# A nanobody against CheD

Our target is the probable chemoreceptor glutamine deamidase CheD from Chlorobium sp. N1.

Target sequence: MTGMMIQPQQTVVYTGEVATTRSGEILISSPLGSCIAICAYCPGNRVGGLAHVMLPGHPPSAATTDRNRYAGHALKTLLNDMREKGAEPETLRVCLIGGANVLKREHDTIHIDNLHSLTAILENAGIPVCCSSTGGFERMIARLDTQNGILFQSIGNSPETRLFDFHSTH

Starting nanobody: QVQLQESGGGLVQAGGSLRLSCVASGRISKILRVVWFRQAPGKERKFVAAIVSRSTFYAESVKGRFTISRDNAKNTVHLQMNSLKPEDTAVYYCHSKDFELNEEYWGKGTQVTVSS

Co-folded model of the target and the binder:
């Protein structure tokens, strides 16, 4: 009864997965520890995408499976899939969520390396990062409402908050 | 080729402050990522703090006492260390990576000694 004809479809994006839509879906990450969600949106055509990145850099070889776990390949897949759905490169906007050190390991910089790799790849592609919610020690969840172009997040057990409006200027 | 140089170490009494600098030079005009590590004698190198673009990260043991910041005009990253403790005594190294070239860059380190 509830959610029948009015509720938008929700898609959970697990580690190493990429999802895109132009049909107004809710794209929601599974919990993000050291992983980073790339949250992308083109307001003109309401094309949205979410990639759940686990590892920095690029797949080490052509034989590597689950290649979207890696920052470089995940971004390529995300952008290509969004472009196939009509995303316009000039209006593409990106936000990053995650990259926490939830295990509090003193020698572990994977969360930093993930953010660095994504930031460098995005800069080289000429894609500005509009907003970032990264770091800390608590898991995060990203929720992209592609119908309205609004990005929400939750941090740990805290209530969900609005992080960014993709239709906002600047 | 990118080179990193640390400076600002020295001897300070507990409760005092020091400011470390990491200057980048060479082929790269902008360093997106600088990570500070420290290594006490006989111990493994440990993460201290990092800055990636505008995002900052701190080890739990230094959060609230240390502040990392960037001066892009000078390709310099600073580590402001306040309320220093004898346990902060170590050689401090700055570090960066280039994931496209698969290269790492290390400074030669700067000694910080905190006396009680």
């Amino acid at each position: 009864m509830t959610g029948m004809m009015i509720q938008p479809q929700q898609t959970v994006v697990y580690t190493g997965e990429v999802a895109t839509t132009r049909s107004g879906e809710i794209l929601i990450s599974s919990p993000l520890g050291s992983c980073i969600a790339i949250c992308a949106y083109c307001p003109g055509n309401r094309v949205g995408g979410l990639a759940h990145v686990m590892l920095p850099g690029h797949p080490p070889s052509a034989a590597t499976t689950d290649r979207n776990r890696y920052a470089g390949h995940a971004l390529k897949t995300l952008l290509n899939d969004m472009r196939e759905k009509g995303a316009e490169p000039e209006t593409l906007r990106v936000c990053l969520i995650g990259g926490a050190n939830v295990l509090k390991r003193e020698h572990d910089t994977i969360h930093i390396d993930n953010l660095h790799s994504l930031t460098a790849i995005l800069e080289n592609a000429g894609i500005p990062v509009c907003c970032s919610s990264t770091g800390g020690f608590e898991r995060m969840i990203a929720r992209l409402d592609t119908q309205n172009g609004i990005l929400f997040q939750s941090i740990g057990n805290s209530p969900e908050t609005r992080l960014f409006d993709f239709h906002s200027t600047h | 080729q990118v080179q990193l140089q640390e400076s600002g170490g020295g001897l300070v009494q507990a409760g005092g402050s020091l400011r470390l600098s990491c200057v980048a030079s060479g082929r790269i005009s902008k360093i997106l990522r600088v990570v500070w590590f420290r290594q006490a004698p006989g111990k493994e190198r440990k993460f201290v703090a990092a800055i990636v673009s505008r995002s900052t990260f701190y080890a739990e043991s230094v959060k609230g006492r240390f502040t990392i910041s960037r001066d892009n005009a000078k390709n310099t990253v600073h580590l402001q260390m306040n309320s220093l403790k004898p346990e902060d005594t170590a050689v401090y190294y700055c570090h960066s990576k280039d994931f496209e070239l698969n290269e790492e860059y290390w400074g030669k380190g700067t000694q910080v000694t905190v006396s009680s």

Numbering runs sequentially along each chain, with no antibody numbering scheme. Every structure and every change in binding here is computed, and none is measured.

The nanobody starts out lying across the target's helical stretch from H111 to N124. CDR1 and CDR2 cover much of that surface, CDR3 reaches the loop around the target's H58, and framework residues meet the loop running from its K104 to T109. We compare each variant with the reference, meaning the best design so far, which is initially this one.

## The helix face and its edges

We begin with K30→R, L32→Y and S55→L in the binder. K30 forms a salt bridge with the target's E123, L32 rests on H116, T119 and A120, and S55 hydrogen-bonds to T134. The variant ranks worse, so we keep the reference. It has no dependable modelled pose, and we cannot say which substitution is responsible.

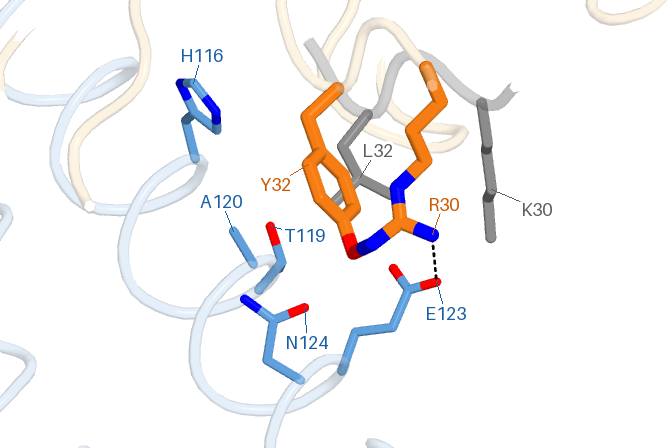
L32→Y and K30→R near the target's H116, T119, A120 and E123, with old side chains in gray, new ones in orange and target residues in blue. Only one of the repeated predictions is pictured each time, with dashes for its possible hydrogen bonds; the text goes by what most predictions agree on, which may be fewer bonds.

Now take L32→Q, R33→K and F57→L. Besides L32's patch on the helix, this involves R33, which pairs with the target's D113 and leans on H116, and F57, which lies against H111, I112, L115 and G135. The predicted effect is negative, and the pose is uncertain. Leucine may fill F57's space less well, but that substitution is not isolated here.

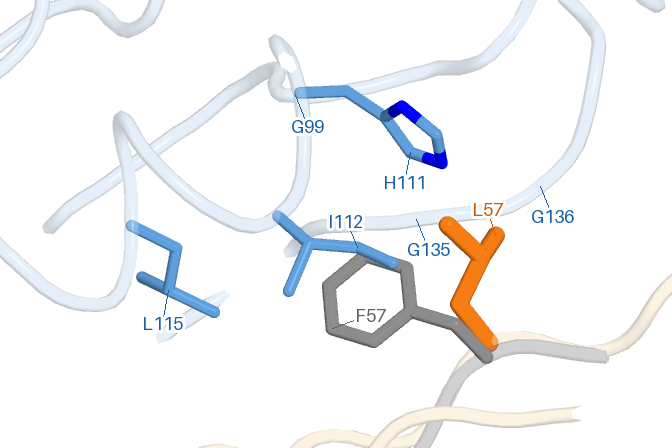
F57→L beside the target's H111, I112, L115 and G135, with the variant laid onto the earlier design's pose.

## CDR3 and its neighbors

The binder's E100 lies against the target's H58 and hydrogen-bonds to it. On its own, E100→T is predicted to bind more weakly. No reliable placement emerges, but threonine is shorter and uncharged, and it plausibly cannot reproduce glutamate's interaction with the histidine.

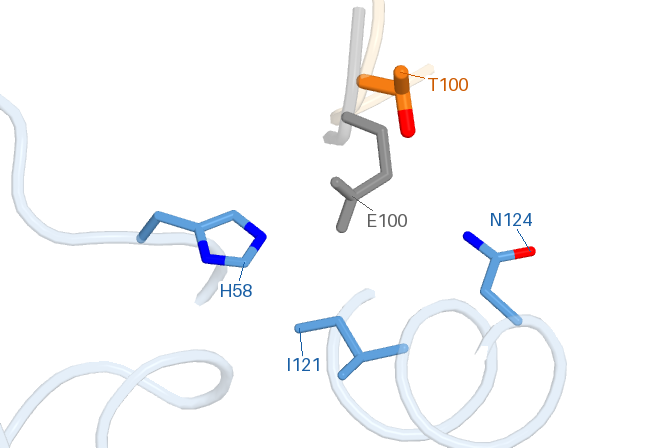
E100→T near the target's H58, I121 and N124.

The next variant combines S53→K, F57→L, K97→R and F99→Y. S53 only grazes the target's T119, and F57 sits in the site we just saw. K97 forms a salt bridge with D113, while F99 nestles among P56, G57, D113, H116 and S117. This ranks far worse. Its pose is unresolved, and the cost could lie in any of the substitutions.

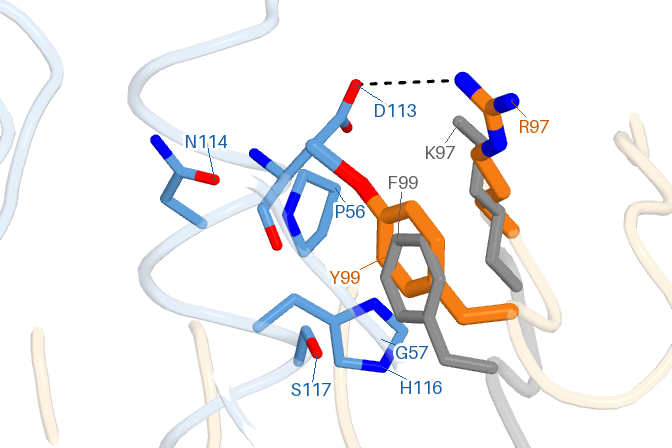
F99→Y and K97→R near the target's P56, G57, D113, H116 and S117.

What about F99→Y alone, in that same niche between loop and helix? It is expected to hurt badly, which could account for much of the previous result. We have no trustworthy pose to inspect. The only addition is a hydroxyl, so the site may lack either the room or a hydrogen-bond partner for it.

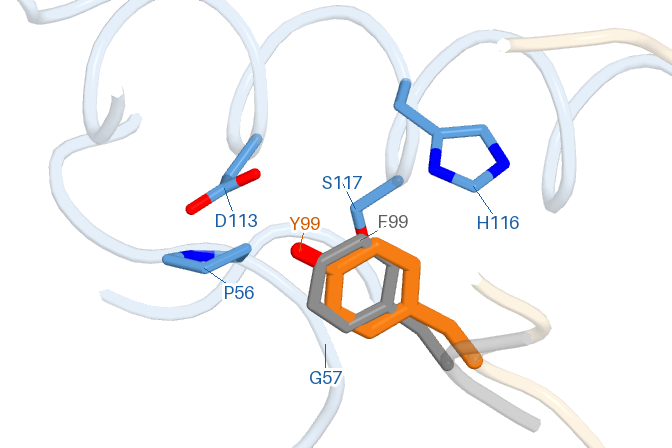
F99→Y among the target's P56, G57, D113, H116 and S117.

## Across the CDR loops

Here we have K30→N, V52→Y and S55→H. The original residues supply the salt bridge to the target's E123, packing against L115 and H116, and the hydrogen bond to T134, respectively. Predicted binding is much weaker, with no settled pose. Losing the charge could matter, as could crowding the helix with larger rings.

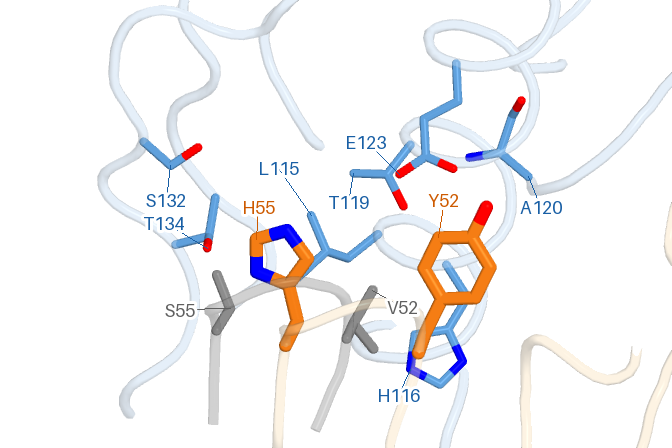
V52→Y and S55→H near the target's L115, H116, T119 and T134.

Consider K30→H, V35→M, A50→F and E100→Q. K30 and E100 engage the target's E123 and H58, while A50 packs against I112 and V35 just brushes it. The predicted effect is strongly negative. The model cannot place this variant with confidence, so both the weakened charge interactions and the extra bulk over I112 remain suspects.

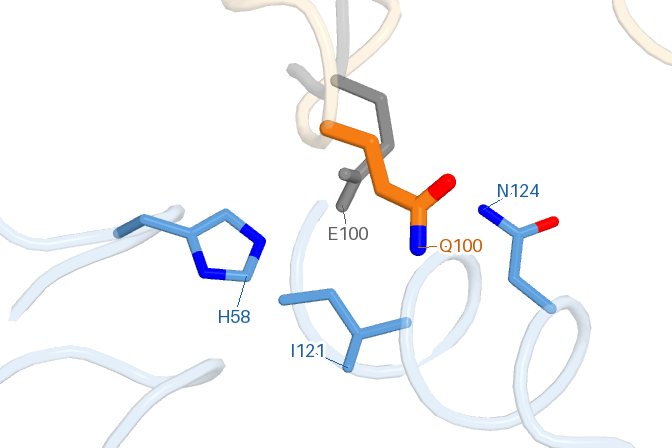
E100→Q near the target's H58, I121 and N124.

L32→V, F57→L and E100→Y alter one residue in each CDR: the leucine on the target's H116, T119 and A120, the phenylalanine beside I112 and L115, and the glutamate at H58. Together they rank far worse and leave the pose in doubt. Shrinking the hydrophobic side chains may cost packing, although replacing the glutamate could also contribute.

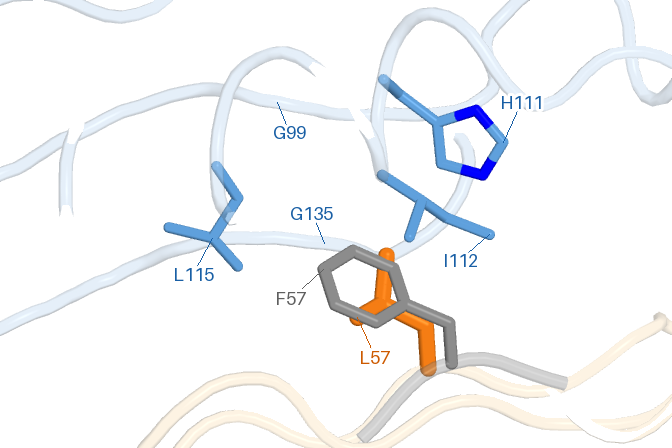
F57→L beside the target's H111, I112, L115 and G135.

With R33→N, F99→L and E100→D, we shorten side chains that meet the target's D113 and H116 and the loop from P56 to H58. The variant is predicted to bind far more weakly, again without a credible pose. Aspartate keeps the charge with less reach, and leucine lacks the flat ring, but their effects cannot be separated from that of R33→N.

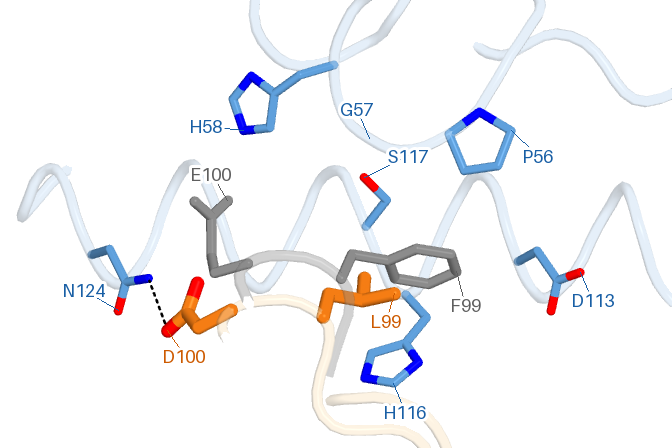
F99→L and E100→D near the target's P56, H58, D113, H116 and S117.

## Around H116, H58 and D113

L32→F acts alone on the binder's contact with the target's H116, T119 and A120. Predicted binding is essentially unchanged, and the reference stays. The ring keeps those contacts and extends to E123, while elsewhere the binder's K46 packs against E106 and its S61 hydrogen-bonds to it. Additional contacts do not necessarily make a better design.

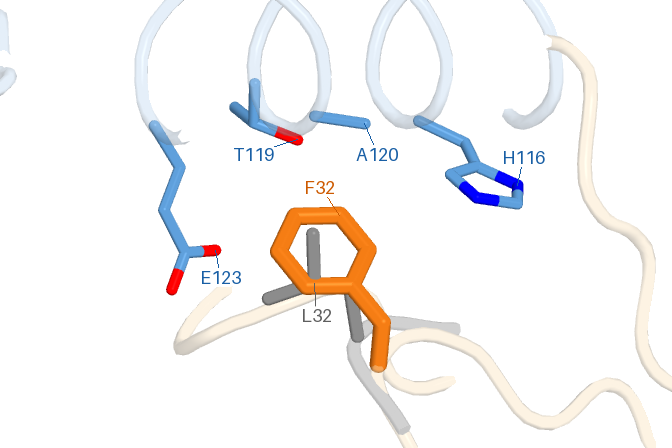
L32→F against the target's H116, T119, A120 and E123.

E100→L puts a hydrocarbon side chain where glutamate hydrogen-bonds to the target's H58. We expect it to hurt substantially. The pose is unreliable, but leucine cannot make that bond at all. Together with the threonine result, this suggests that the site favors a long, polar side chain that accepts hydrogen bonds.

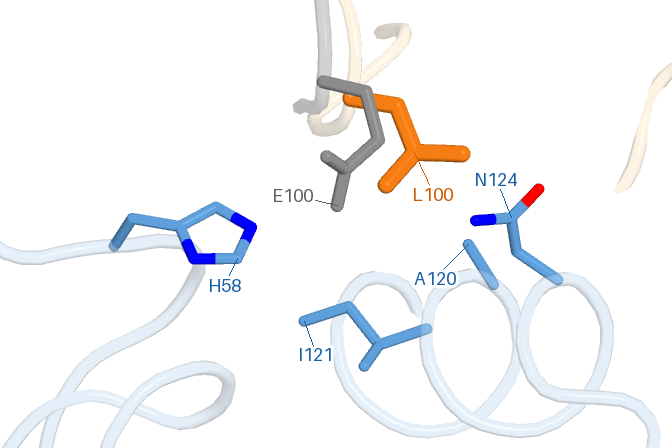
E100→L near the target's H58, A120, I121 and N124.

K97→R keeps the positive charge on the residue paired with the target's D113. It ranks worse, and no convincing pose is found. Charge alone seems insufficient here: arginine's broad, flat end may fit less comfortably than lysine's compact amino group.

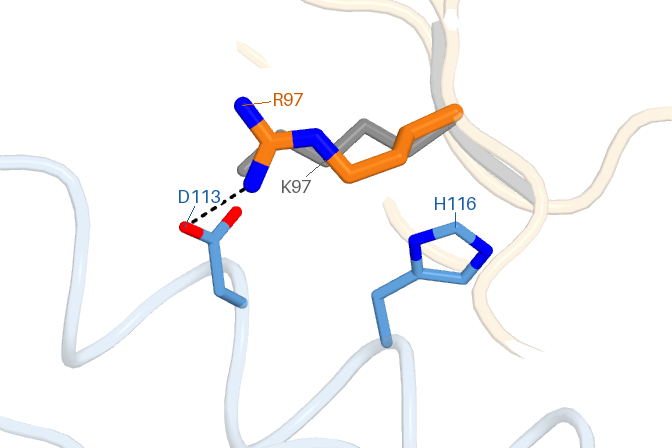
K97→R beside the target's D113 and H116.

R33→G removes the side chain that forms a salt bridge with the target's D113 and rests on H116. This variant is predicted to bind much more tightly, and it becomes the reference. The salt bridge is gone, and the backbone of G33 now hydrogen-bonds to H116. Perhaps removing the bulk lets the backbone approach the helix, while the binder's K97 still satisfies D113. The earlier lysine and asparagine at this position came with other substitutions, so they do not test that idea.

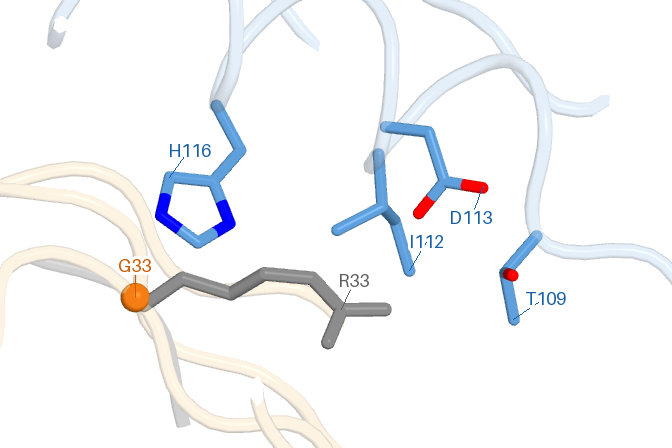
R33→G near the target's T109, I112, D113 and H116.

On this reference we try L32→S, V52→W, K97→R and E100→L. L32 covers the target's H116, T119 and A120, V52 meets L115 and H116, K97 packs and pairs with D113, and E100 bonds to H58. The variant ranks far worse.

In its model, S32 hardly reaches H116, while W52 spreads over I112, L115, H116 and T119. R97 keeps the salt bridge but loses the packing, L100 trades H58 for I121 and N124, and the binder's F57 loses H111. K97→R and E100→L were each unfavorable alone, so they probably contribute, and we cannot judge the tryptophan separately.

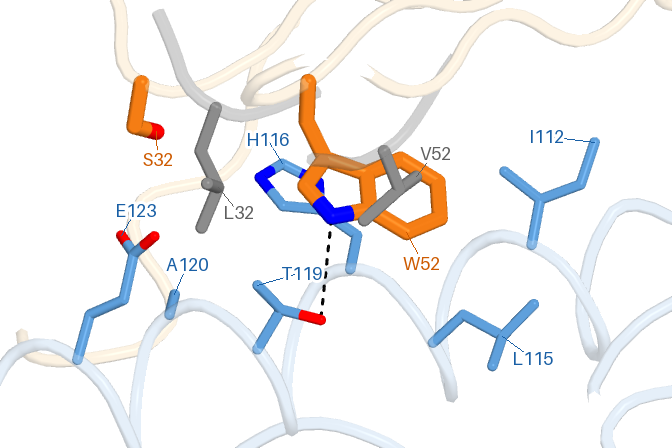
V52→W and L32→S along the target's I112, L115, H116, T119 and A120.

K97→L replaces the lysine that lies against the target's D113 and balances its charge. The predicted effect is large and negative. Leucine makes only glancing contact with D113 and H116. With R33 already gone, the aspartate is probably left without a positive partner.

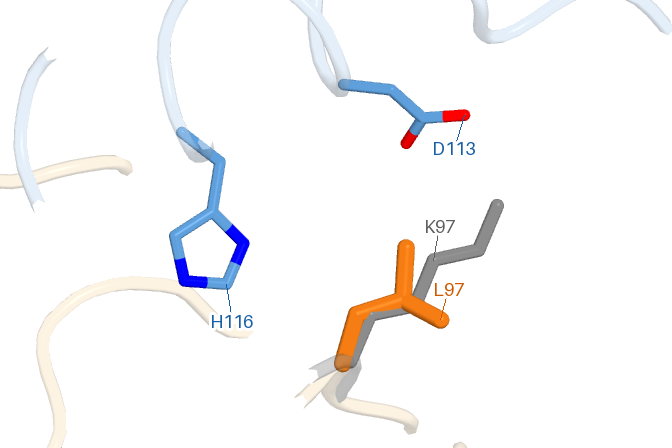
K97→L beside the target's D113 and H116.

## CDR1 and the CDR2 rim

I31→V trims a binder residue that has no persistent contact with the target. It ranks about the same, so we do not adopt it. Valine makes no steady contact either, which fits the neutral result.

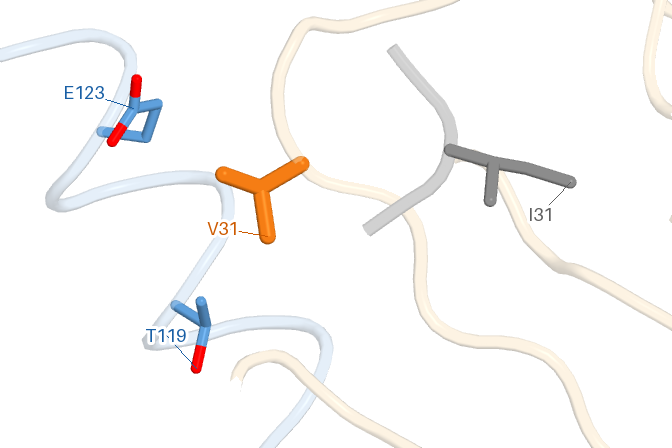
I31→V near the target's T119 and E123, with the old binder laid onto the new pose.

Next come K30→R, I31→V, S55→T and L101→R. K30 pairs with the target's E123, and in this reference S55 only skims L115 and T134. Neither I31 nor L101 has a lasting contact. The combination is expected to help, and we carry all of it forward.

R30 preserves the salt bridge, while V31 and R101 make no steady contact. T55 packs against L115 and T134 and hydrogen-bonds to T134. Threonine's methyl and hydroxyl seem well suited to this mixed surface, making it a plausible contributor, though no variant isolates it.

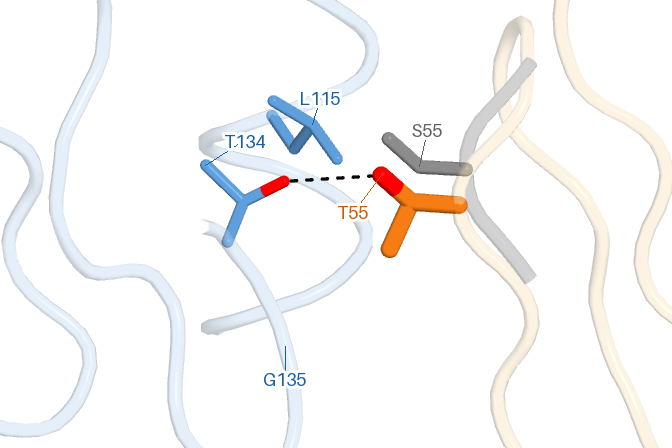
S55→T beside the target's L115, T134 and G135.

Now consider S29→P, V34→I and Y58→W. S29 and V34 have no consistent target contact, and Y58 lightly touches the target's F137. Tighter binding is predicted, so this becomes the reference.

The new residues' own contacts do not explain why: P29 and I34 make no stable ones, and W58 still just grazes F137. However, the binder's V31 now packs on T119, A120 and E123, while L32 lets go of T119 and A120. The substitutions may reshape CDR1, perhaps through proline's constrained backbone, but we cannot credit any one of them.

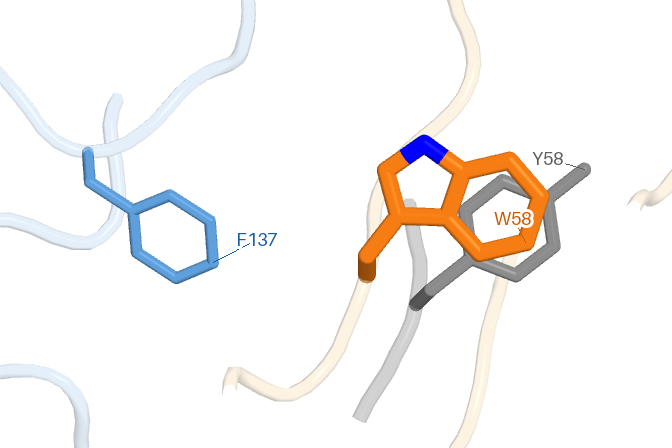
Y58→W near the target's F137.

## The assembled interface

That variant is the best overall. It ranks far better than the start and has a confidently predicted interface. It carries S29→P, K30→R, I31→V, R33→G, V34→I, S55→T, Y58→W and L101→R.

Final nanobody: QVQLQESGGGLVQAGGSLRLSCVASGRIPRVLGIVWFRQAPGKERKFVAAIVSRTTFWAESVKGRFTISRDNAKNTVHLQMNSLKPEDTAVYYCHSKDFERNEEYWGKGTQVTVSS

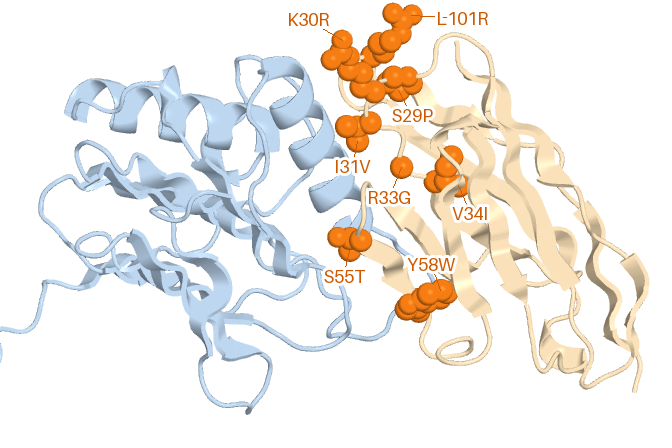
The whole final complex, with the target in pale blue, the binder in pale orange and side chains that differ from the start as orange spheres.

So what does CheD want? Along its helix, the predictions favor glycine at binder position 33, whose backbone bonds to H116, and lysine at 97 to pair with D113. In CDR3 they also favor phenylalanine at 99, between P56 and the helix, and glutamate at 100 for H58. These positions have the clearest evidence, because each was changed on its own.

The remaining preferences rest on combined substitutions and modelled contacts. The best design has a positive side chain at 30 for the target's E123, valine at 31 on T119 and A120, and threonine at 55 for L115 and T134. Its hydrophobic A50, V52 and F57 cover the patch around the target's I112 and L115. The framework takes part too: F37 and F47 pack on the target's T109, F47 and S61 hydrogen-bond to E106, and E60 pairs with K104. No substitution tests those framework contacts.

The predictions argue against tyrosine at 99, arginine or leucine at 97, and threonine or leucine at 100. They also argue against keeping arginine at 33 merely for its salt bridge. On this surface, a close fit appears to count for more than extra bulk or extra charge.